The starting design was a 116-residue nanobody set against a largely helical patch of an acyl carrier protein from Hymenobacteraceae. All structures and outcomes here were computed, not measured.

Target sequence: MISSTTSAPKSIAQQVVRIISKRKAIKPARLRAGSSLSRELGFDTLDVVDIILELERSFHITIPDEVPLSTVGDFVNYVSSHTPELEHNRAA

Starting binder: QLQLVESGGGLVQAGGSLRLSCTASGSTVVAGWFRQGPGKEREFVAVIAWSGDRIYYVDSVKGRFTISRDNAKNTLYLQMNSLKSEDTAVYYCAAKNRYEPSATYWGKGTRVTVSS

The two are predicted to dock like this:
């Protein structure tokens, strides 16, 4: 029981929200799918690029600059569709 | 705690070139240039990641401006070629360090005036 309970991963959505919350010092409750990065959360362009780089590193993905990223949900949707959740740990 | 000092601004004729520099008091993970023209809001110009392999430009400067960095000197550069009168602005250096990712630090700005 011990090892299986400590290894249960958060969903990709939860992981993305945690990364944003930690990097911007924003409470997770403010990070709803519809939350606007610039208008509601006050992100400048450096904030957005910083989050992009951290997500790329954490999920081993590439986020092309043409991807529209206006809301928290846009980050979640992109990462979820490009990071297979079942292959996250390679059958650890 | 991160201090940023811009230099290299000045008066230049349209079609000319300038190179801006920004020296940081420490290392940065993301840095960039913003500008504010007369009567306008500050706008994004270019951003570069610490590794140098992720670079973003506003469309109006693509092909004319080149951002680069020298991490050993904590220095950010903006090479501005084929300058136009609409490039006239105060140019600001901005950056994030690795220790305070929620904060963005700004320089005092350097003025660029492009005469026709």
């Amino acid at each position: 029981m011990i090892s299986s309970t400590t290894s249960a991963p958060k969903s990709i959505a939860q992981q993305v929200v945690r990364i944003i919350s930690k990097r911007k010092a924003i409470k997770p409750a403010r990070l709803r799918a519809g939350s606007s990065l610039s208008r509601e959360l006050g992100f400048d362009t450096l904030d957005v690029v910083d989050i992009i780089l951290e997500l790329e590193r954490s999920f081993h993905i590439t986020i092309p600059d043409e991807v529209p990223l206006s809301t928290v949900g846009d980050f979640v949707n992109y990462v979820s569709s490009h990071t297979p959740e079942l292959e996250h740990n390679r059958a650890a | 705690q991160l201090q940023l000092v811009e230099s290299g601004g000045g008066l230049v004729q349209a079609g000319g070139s300038l190179r801006l520099s920004c020296t940081a008091s420490g290392s940065t993970v993301v840095a960039g240039w913003f500008r504010q023209g007369p009567g306008k809001e500050r706008e994004f110009v270019a951003v570069i990641a610490w590794s140098g392999d992720r670079i973003y430009y506003v469309d109006s400067v693509k092909g004319r401006f080149t951002i680069s960095r020298d991490n050993a000197k904590n220095t950010l550069y903006l090479q501005m070629n084929s300058l136009k009168s609409e490039d006239t602005a105060v140019y600001y250096c901005a950056a994030k360090n690795r220790y305070e990712p929620s904060a963005t630090y700004w320089g005092k700005g350097t003025r660029v005036t492009v005469s026709s």

Residues were numbered sequentially along each chain, not by an antibody scheme. Binder Val30, Phe34, Val47 and Ala94 gathered around target Leu46. On one flank, binder Arg54 formed a salt bridge with target Glu56. On the other, binder Lys96 paired with target Asp47, and binder Thr104 hydrogen-bonded to target Asp44. Each step was compared with the incumbent, the best design up to that point.

## Step 1

Leucine in place of Val29 and glycine in place of Arg54 gave a far worse predicted binder than the starting design. Val29 had only grazed target Asp50, whereas Arg54 had engaged target Leu53, Glu56 and the Ile63 backbone. The variant could not be placed reliably. Losing the arginine was the likelier cause, though neither change was isolated.

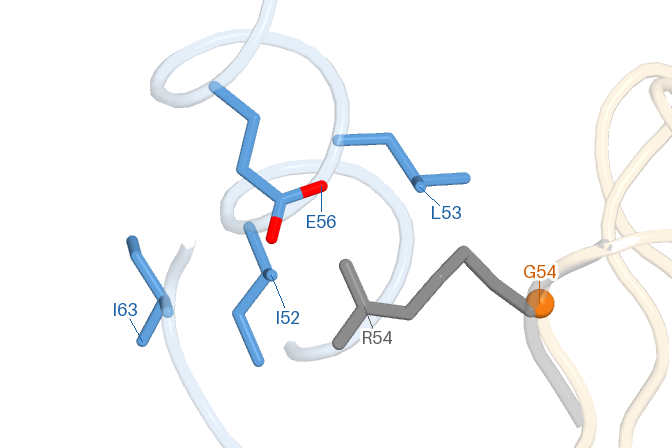
Glycine in place of Arg54, overlaid on the earlier pose, with the old side chain gray, the new residue orange and target Ile52, Leu53, Glu56 and Ile63 blue. Throughout, dashed lines are the polar contacts of just the one model drawn; a bond that most other predictions lack is treated as absent in the text.

## Step 2

With leucine in place of Ala49 and tyrosine in place of Pro101, modelled engagement was worse than the incumbent's. The leucine rested against target Leu53, and the tyrosine kept proline's contact with target Arg23. However, binder Val30 lost target Leu46, Val49 and Asp50, suggesting that the added bulk displaced existing packing.

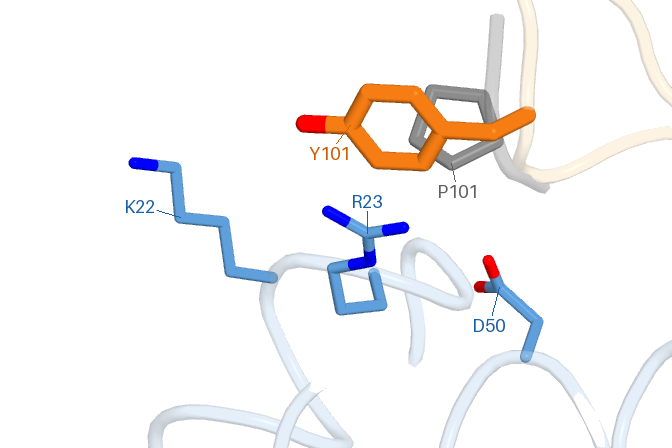
Tyrosine in place of Pro101, with target Lys22, Arg23 and Asp50.

## Step 3

Methionine in place of Arg54 moved predicted affinity down. Methionine lay against target Val49 but could not reproduce the salt bridge to target Glu56 or the hydrogen bond to the target's Ile63 backbone. Binder Ser102 also lost its backbone hydrogen bonds. This single change suggested that a long side chain needed a polar, positive tip here.

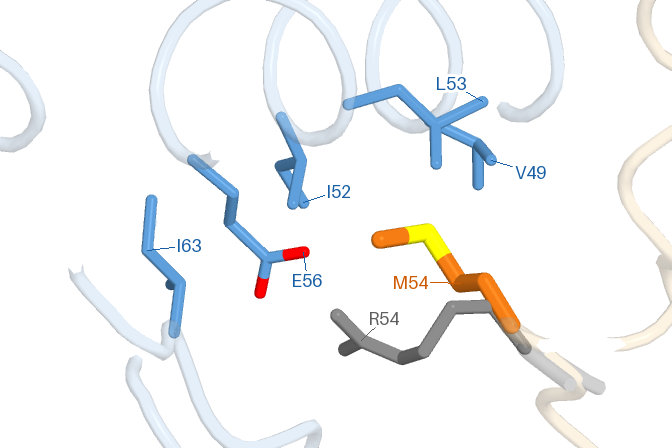
Methionine in place of Arg54, with target Val49, Leu53, Glu56 and Ile63.

## Step 4

Predicted affinity after methionine in place of Ala49 and valine in place of Tyr56 was greatly reduced. Ala49 had skimmed target Leu53, while the Tyr56 ring had covered target Val49 and Asp65. No dependable pose emerged, so crowding by methionine could not be distinguished from loss of the ring.

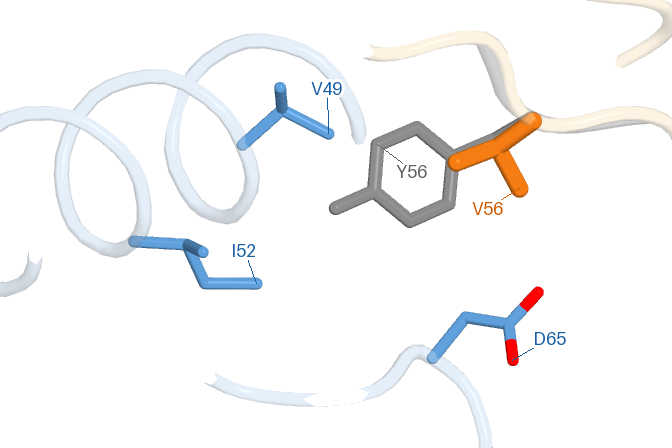
Valine in place of Tyr56, overlaid on the earlier pose, with target Val49, Ile52 and Asp65.

## Step 5

The variant with tryptophan in place of Ser102 was predicted to bind about as well as the incumbent. It kept the hydrogen bonds to target Arg23 and Lys24, which used the binder's backbone, and added contact with target Ala25. The larger side chain apparently fitted without helping, and serine stayed.

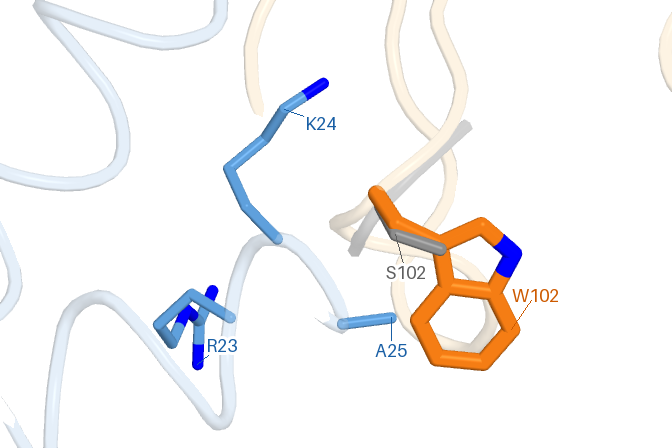
Tryptophan in place of Ser102, with target Arg23, Lys24 and Ala25.

## Step 6

With valine in place of Ala49 and tyrosine in place of Thr104, the target was engaged better in the model, and both changes entered the incumbent. Valine settled against target Leu53. Tyrosine preserved the hydrogen bond to target Asp44 and extended the packing to target Leu46 and Asp47, as a ring bearing a hydroxyl could. Binder Tyr56 and Lys96 also gained hydrogen bonds, to target Asp65 and the target's Arg23 backbone respectively. Neither change could be credited alone.

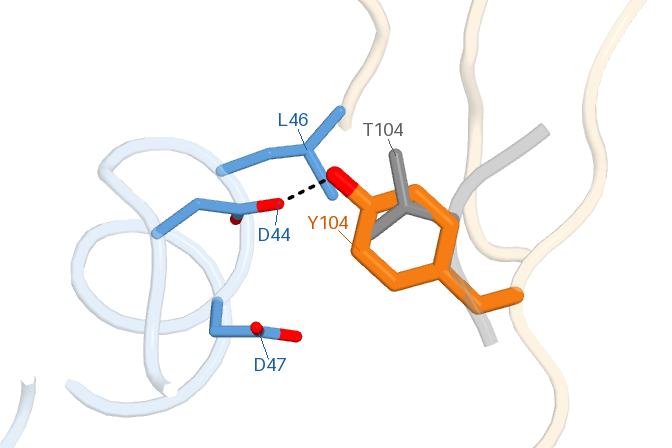
Tyrosine in place of Thr104, with target Asp44, Leu46 and Asp47.

## Step 7

Aspartate in place of Tyr99 moved predicted affinity up and was carried forward. Neither residue held a lasting contact with the target, so the contacts did not explain the gain. An effect on the binder loop's shape was one possibility.

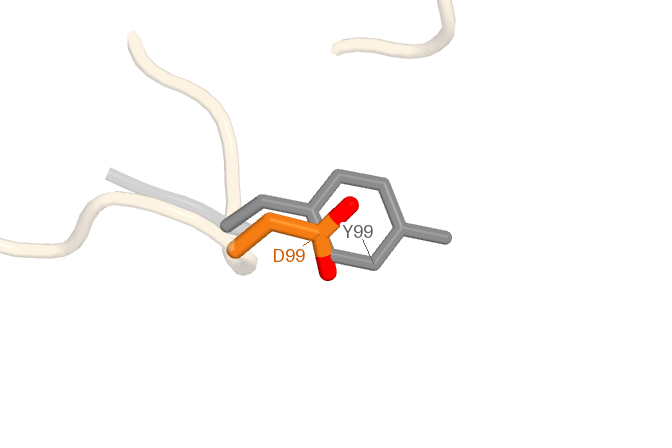
Aspartate in place of Tyr99, with no target residue near enough to draw.

## Step 8

Computed affinity after asparagine in place of Arg54 and methionine in place of Ala95 fell sharply. In the incumbent, Arg54 had bridged target Glu56 and Asp65 and bonded to the Ile63 backbone, while Ala95 had just brushed target Leu46. The variant had no reliable placement. Short, neutral asparagine could not supply those salt bridges, although methionine may also have contributed.

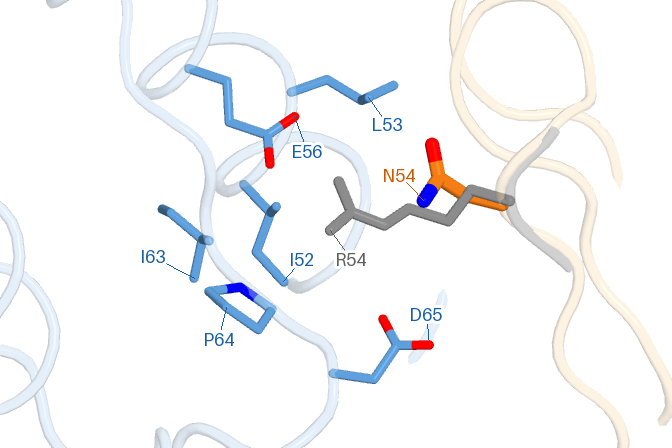
Asparagine in place of Arg54, overlaid on the earlier pose, with target Glu56, Ile63 and Asp65.

## Step 9

Isoleucine in place of Thr28 and alanine in place of Val49 produced a better predicted binder, which became the incumbent. Binder position 28 had no persistent target contact before or after, and the restored alanine still reached target Leu53, so valine seemed dispensable. Binder Lys96 lost its salt bridge to target Asp47, and binder Pro101 left target Arg23. These contacts offered no clear reason for the improvement.

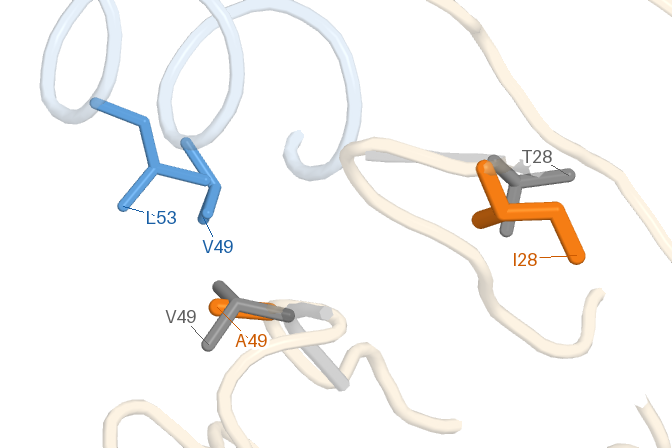
Alanine in place of Val49 and isoleucine in place of Thr28, with target Val49 and Leu53.

## Step 10

With valine in place of both Ala95 and Asn97, predicted engagement was worse. Binder position 95 remained at the fringe of target Leu46, while position 97 lost the hydrogen bond from its backbone to target Arg23. Branched valines may have altered the loop's backbone, but their effects were not separated.

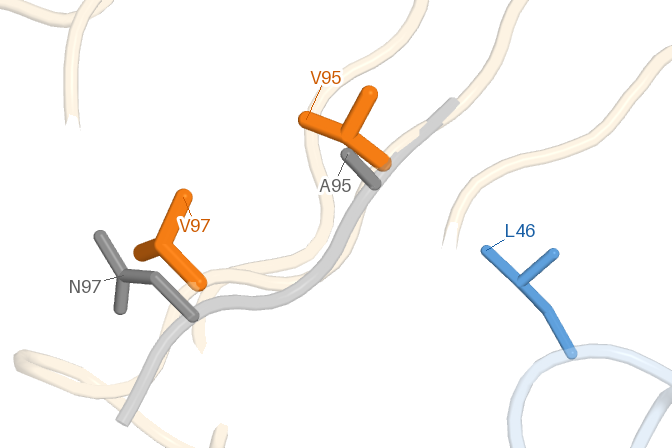
Valine in place of Asn97 and of Ala95, with target Leu46.

## Step 11

Methionine in place of Arg54 and tyrosine in place of Ser102 sent predicted affinity far down. Tyrosine met target Ala25, as serine had. Methionine lay across target Val49, Ile52 and Leu53 but gave up the polar links to target Glu56, Asp65 and Ile63. As in step 3, hydrophobic contact appeared a poor substitute for them.

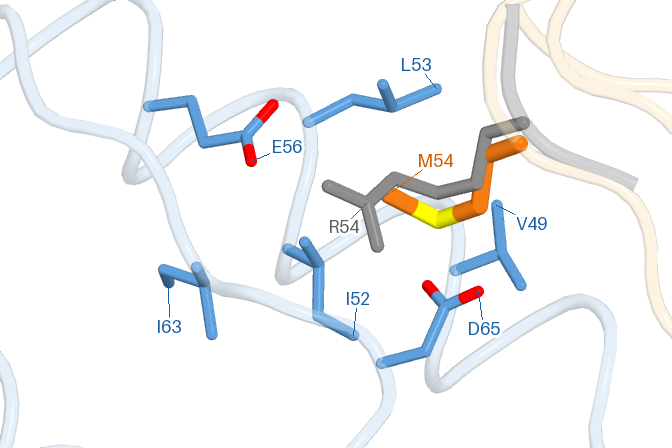
Methionine in place of Arg54, with target Val49, Ile52, Leu53, Glu56, Ile63 and Asp65.

## Step 12

Expected affinity after lysine in place of Val47 and tryptophan in place of Ala94 dropped steeply. Val47 had rested on target Leu46, with Ala94 at its edge, and the variant yielded no trustworthy pose. A charge beside that leucine, a bulky ring in limited space, or both could have disrupted the hydrophobic centre.

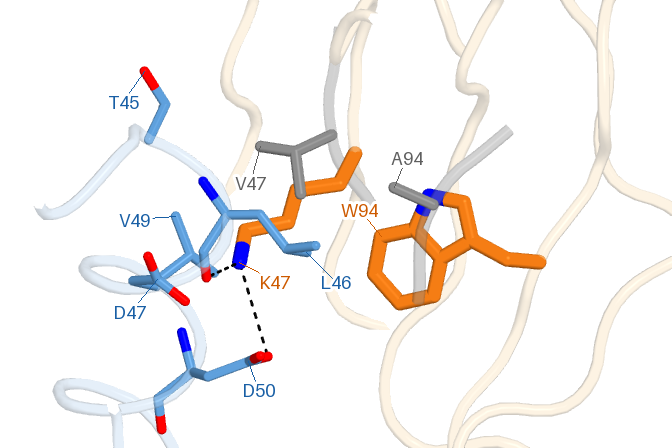
Lysine in place of Val47 and tryptophan in place of Ala94, with target Thr45, Leu46, Asp47, Val49 and Asp50.

## Step 13

Glutamate in place of Asn97 made a far worse predicted binder than the incumbent. The backbone hydrogen bond to target Arg23 gave way to a glancing contact, and no salt bridge replaced it despite the opposite charges. Binder Lys96 regained its pairing with target Asp47, which did not compensate. Asparagine may have supported a loop shape that glutamate did not.

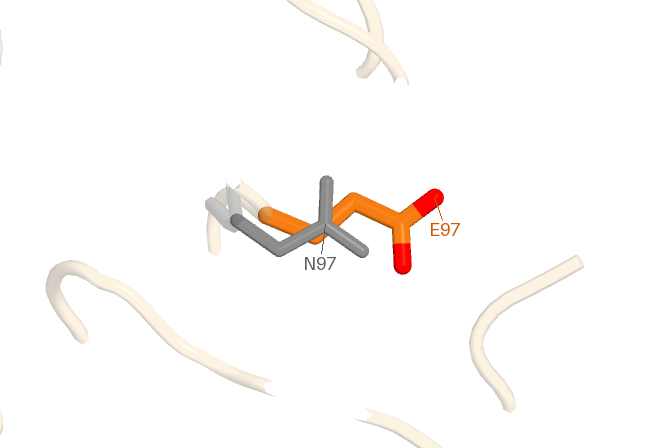
Glutamate in place of Asn97, with no target residue near enough to draw.

## Step 14

With tyrosine in place of Val30 and lysine in place of Arg98, modelled engagement was far worse. Val30 had fitted against target Leu46, Val49 and Asp50, and Arg98 had formed a salt bridge with target Glu54. The complex could not be modelled with confidence. Since lysine kept the charge, crowding by tyrosine was a plausible but untested explanation.

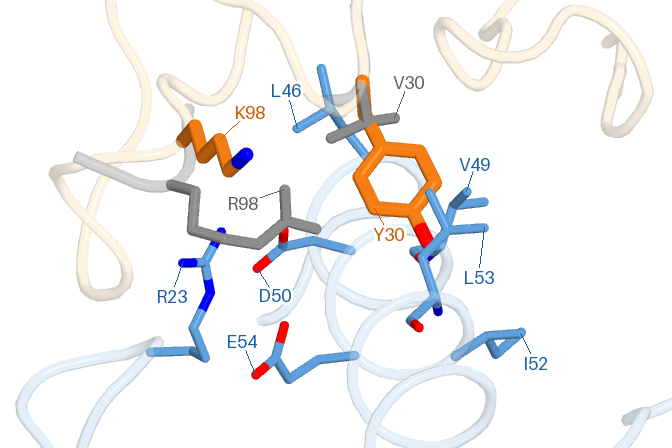
Tyrosine in place of Val30 and lysine in place of Arg98, overlaid on the earlier pose, with target Leu46, Val49, Asp50 and Glu54.

## Step 15

Aspartate in place of Asn97 and glutamine in place of Tyr104 brought predicted affinity down. Glutamine kept the hydrogen bond to target Asp44 and contact with target Leu46, but lacked the ring's packing against target Asp44 and Asp47. Aspartate made no sustained target contact, and binder Lys96 lost its bonds to target Arg23 and Asp50. Either change could have been responsible.

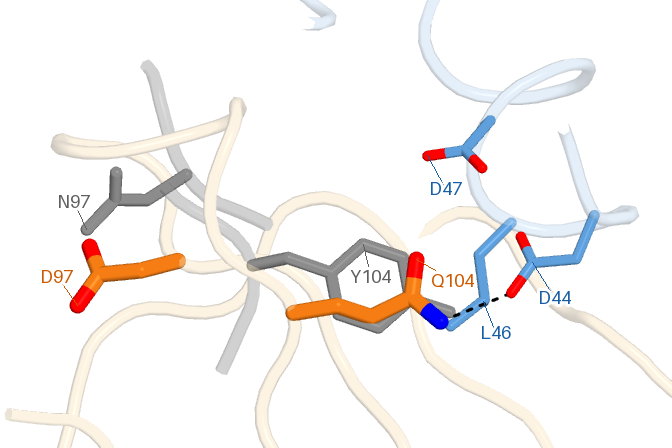
Glutamine in place of Tyr104 and aspartate in place of Asn97, with target Asp44, Leu46 and Asp47.

## Step 16

Computed affinity after threonine in place of both Ser102 and Tyr104 was much reduced. Binder Thr102 added contact with target Lys24, and Thr104 hydrogen-bonded to target Asp44 and Asp47 but packed only against Leu46. The hydrogen bonds gained by binder Tyr56 and Lys96 in step 6 disappeared, consistent with the tyrosine helping to seat the wider interface.

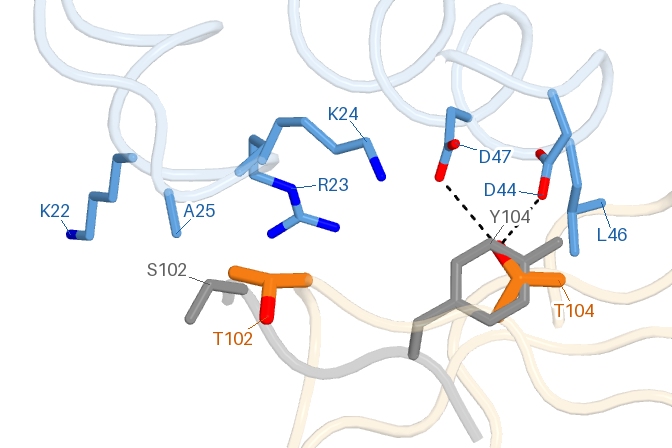
Threonine in place of Tyr104 and of Ser102, with target Lys24, Ala25, Asp44, Leu46 and Asp47.

## Step 17

Tyrosine in place of Val29 and aspartate in place of Glu100 gave a worse predicted binder. Where valine had only grazed the target, tyrosine lay against target Leu53 and Glu54 and hydrogen-bonded to the latter. Binder position 100 had no stable target contact in either form. The added contacts left the decline unexplained.

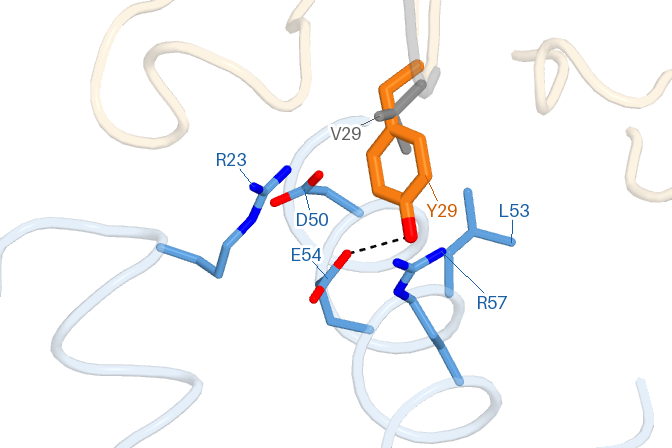
Tyrosine in place of Val29, with target Asp50, Leu53, Glu54 and Arg57.

## The final design

The best design came from step 9, with a confidently modelled interface and far better predicted binding than the start. It carried isoleucine in place of Thr28, aspartate in place of Tyr99 and tyrosine in place of Thr104.

Final binder: QLQLVESGGGLVQAGGSLRLSCTASGSIVVAGWFRQGPGKEREFVAVIAWSGDRIYYVDSVKGRFTISRDNAKNTLYLQMNSLKSEDTAVYYCAAKNRDEPSAYYWGKGTRVTVSS

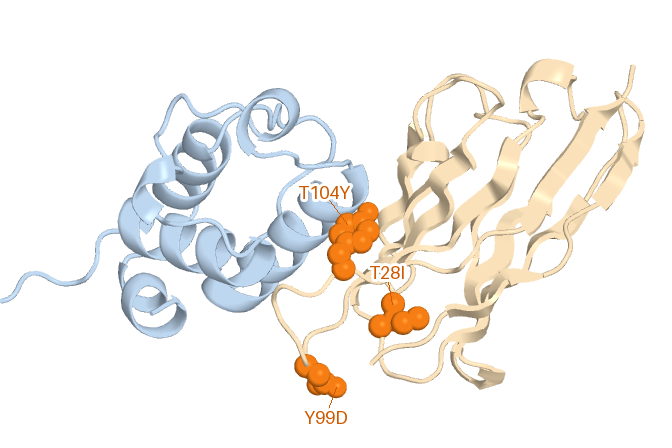
The final complex, with the target pale blue, the binder pale orange and side chains differing from the start as orange spheres.

The predictions favored a hydrophobic centre with polar flanks. Binder Val30, Phe34, Phe44 and Val47 covered the patch around target Thr45, Leu46 and Val49, and alanine sufficed at binder position 49. One flank favored long, positive Arg54, reaching target Glu56, Asp65 and the Ile63 backbone, beside the binder's aromatic Tyr56. The other appeared to favor a ring with a hydroxyl at binder position 104, over target Asp44, Leu46 and Asp47, although that change was never isolated. Binder Lys96 and Arg98 supplied positive partners for target Asp50 and Glu54, while binder Asn97 held target Arg23 through its backbone. Without direct contact, binder Asp99 helped on its own, and Ile28 arrived in a favorable pair.

The predictions argued against replacing binder Arg54 or Asn97 and, less certainly because those changes came in pairs, against adding bulk or charge around target Leu46. Extra contacts alone were a poor guide to predicted affinity, particularly when they cost established ones.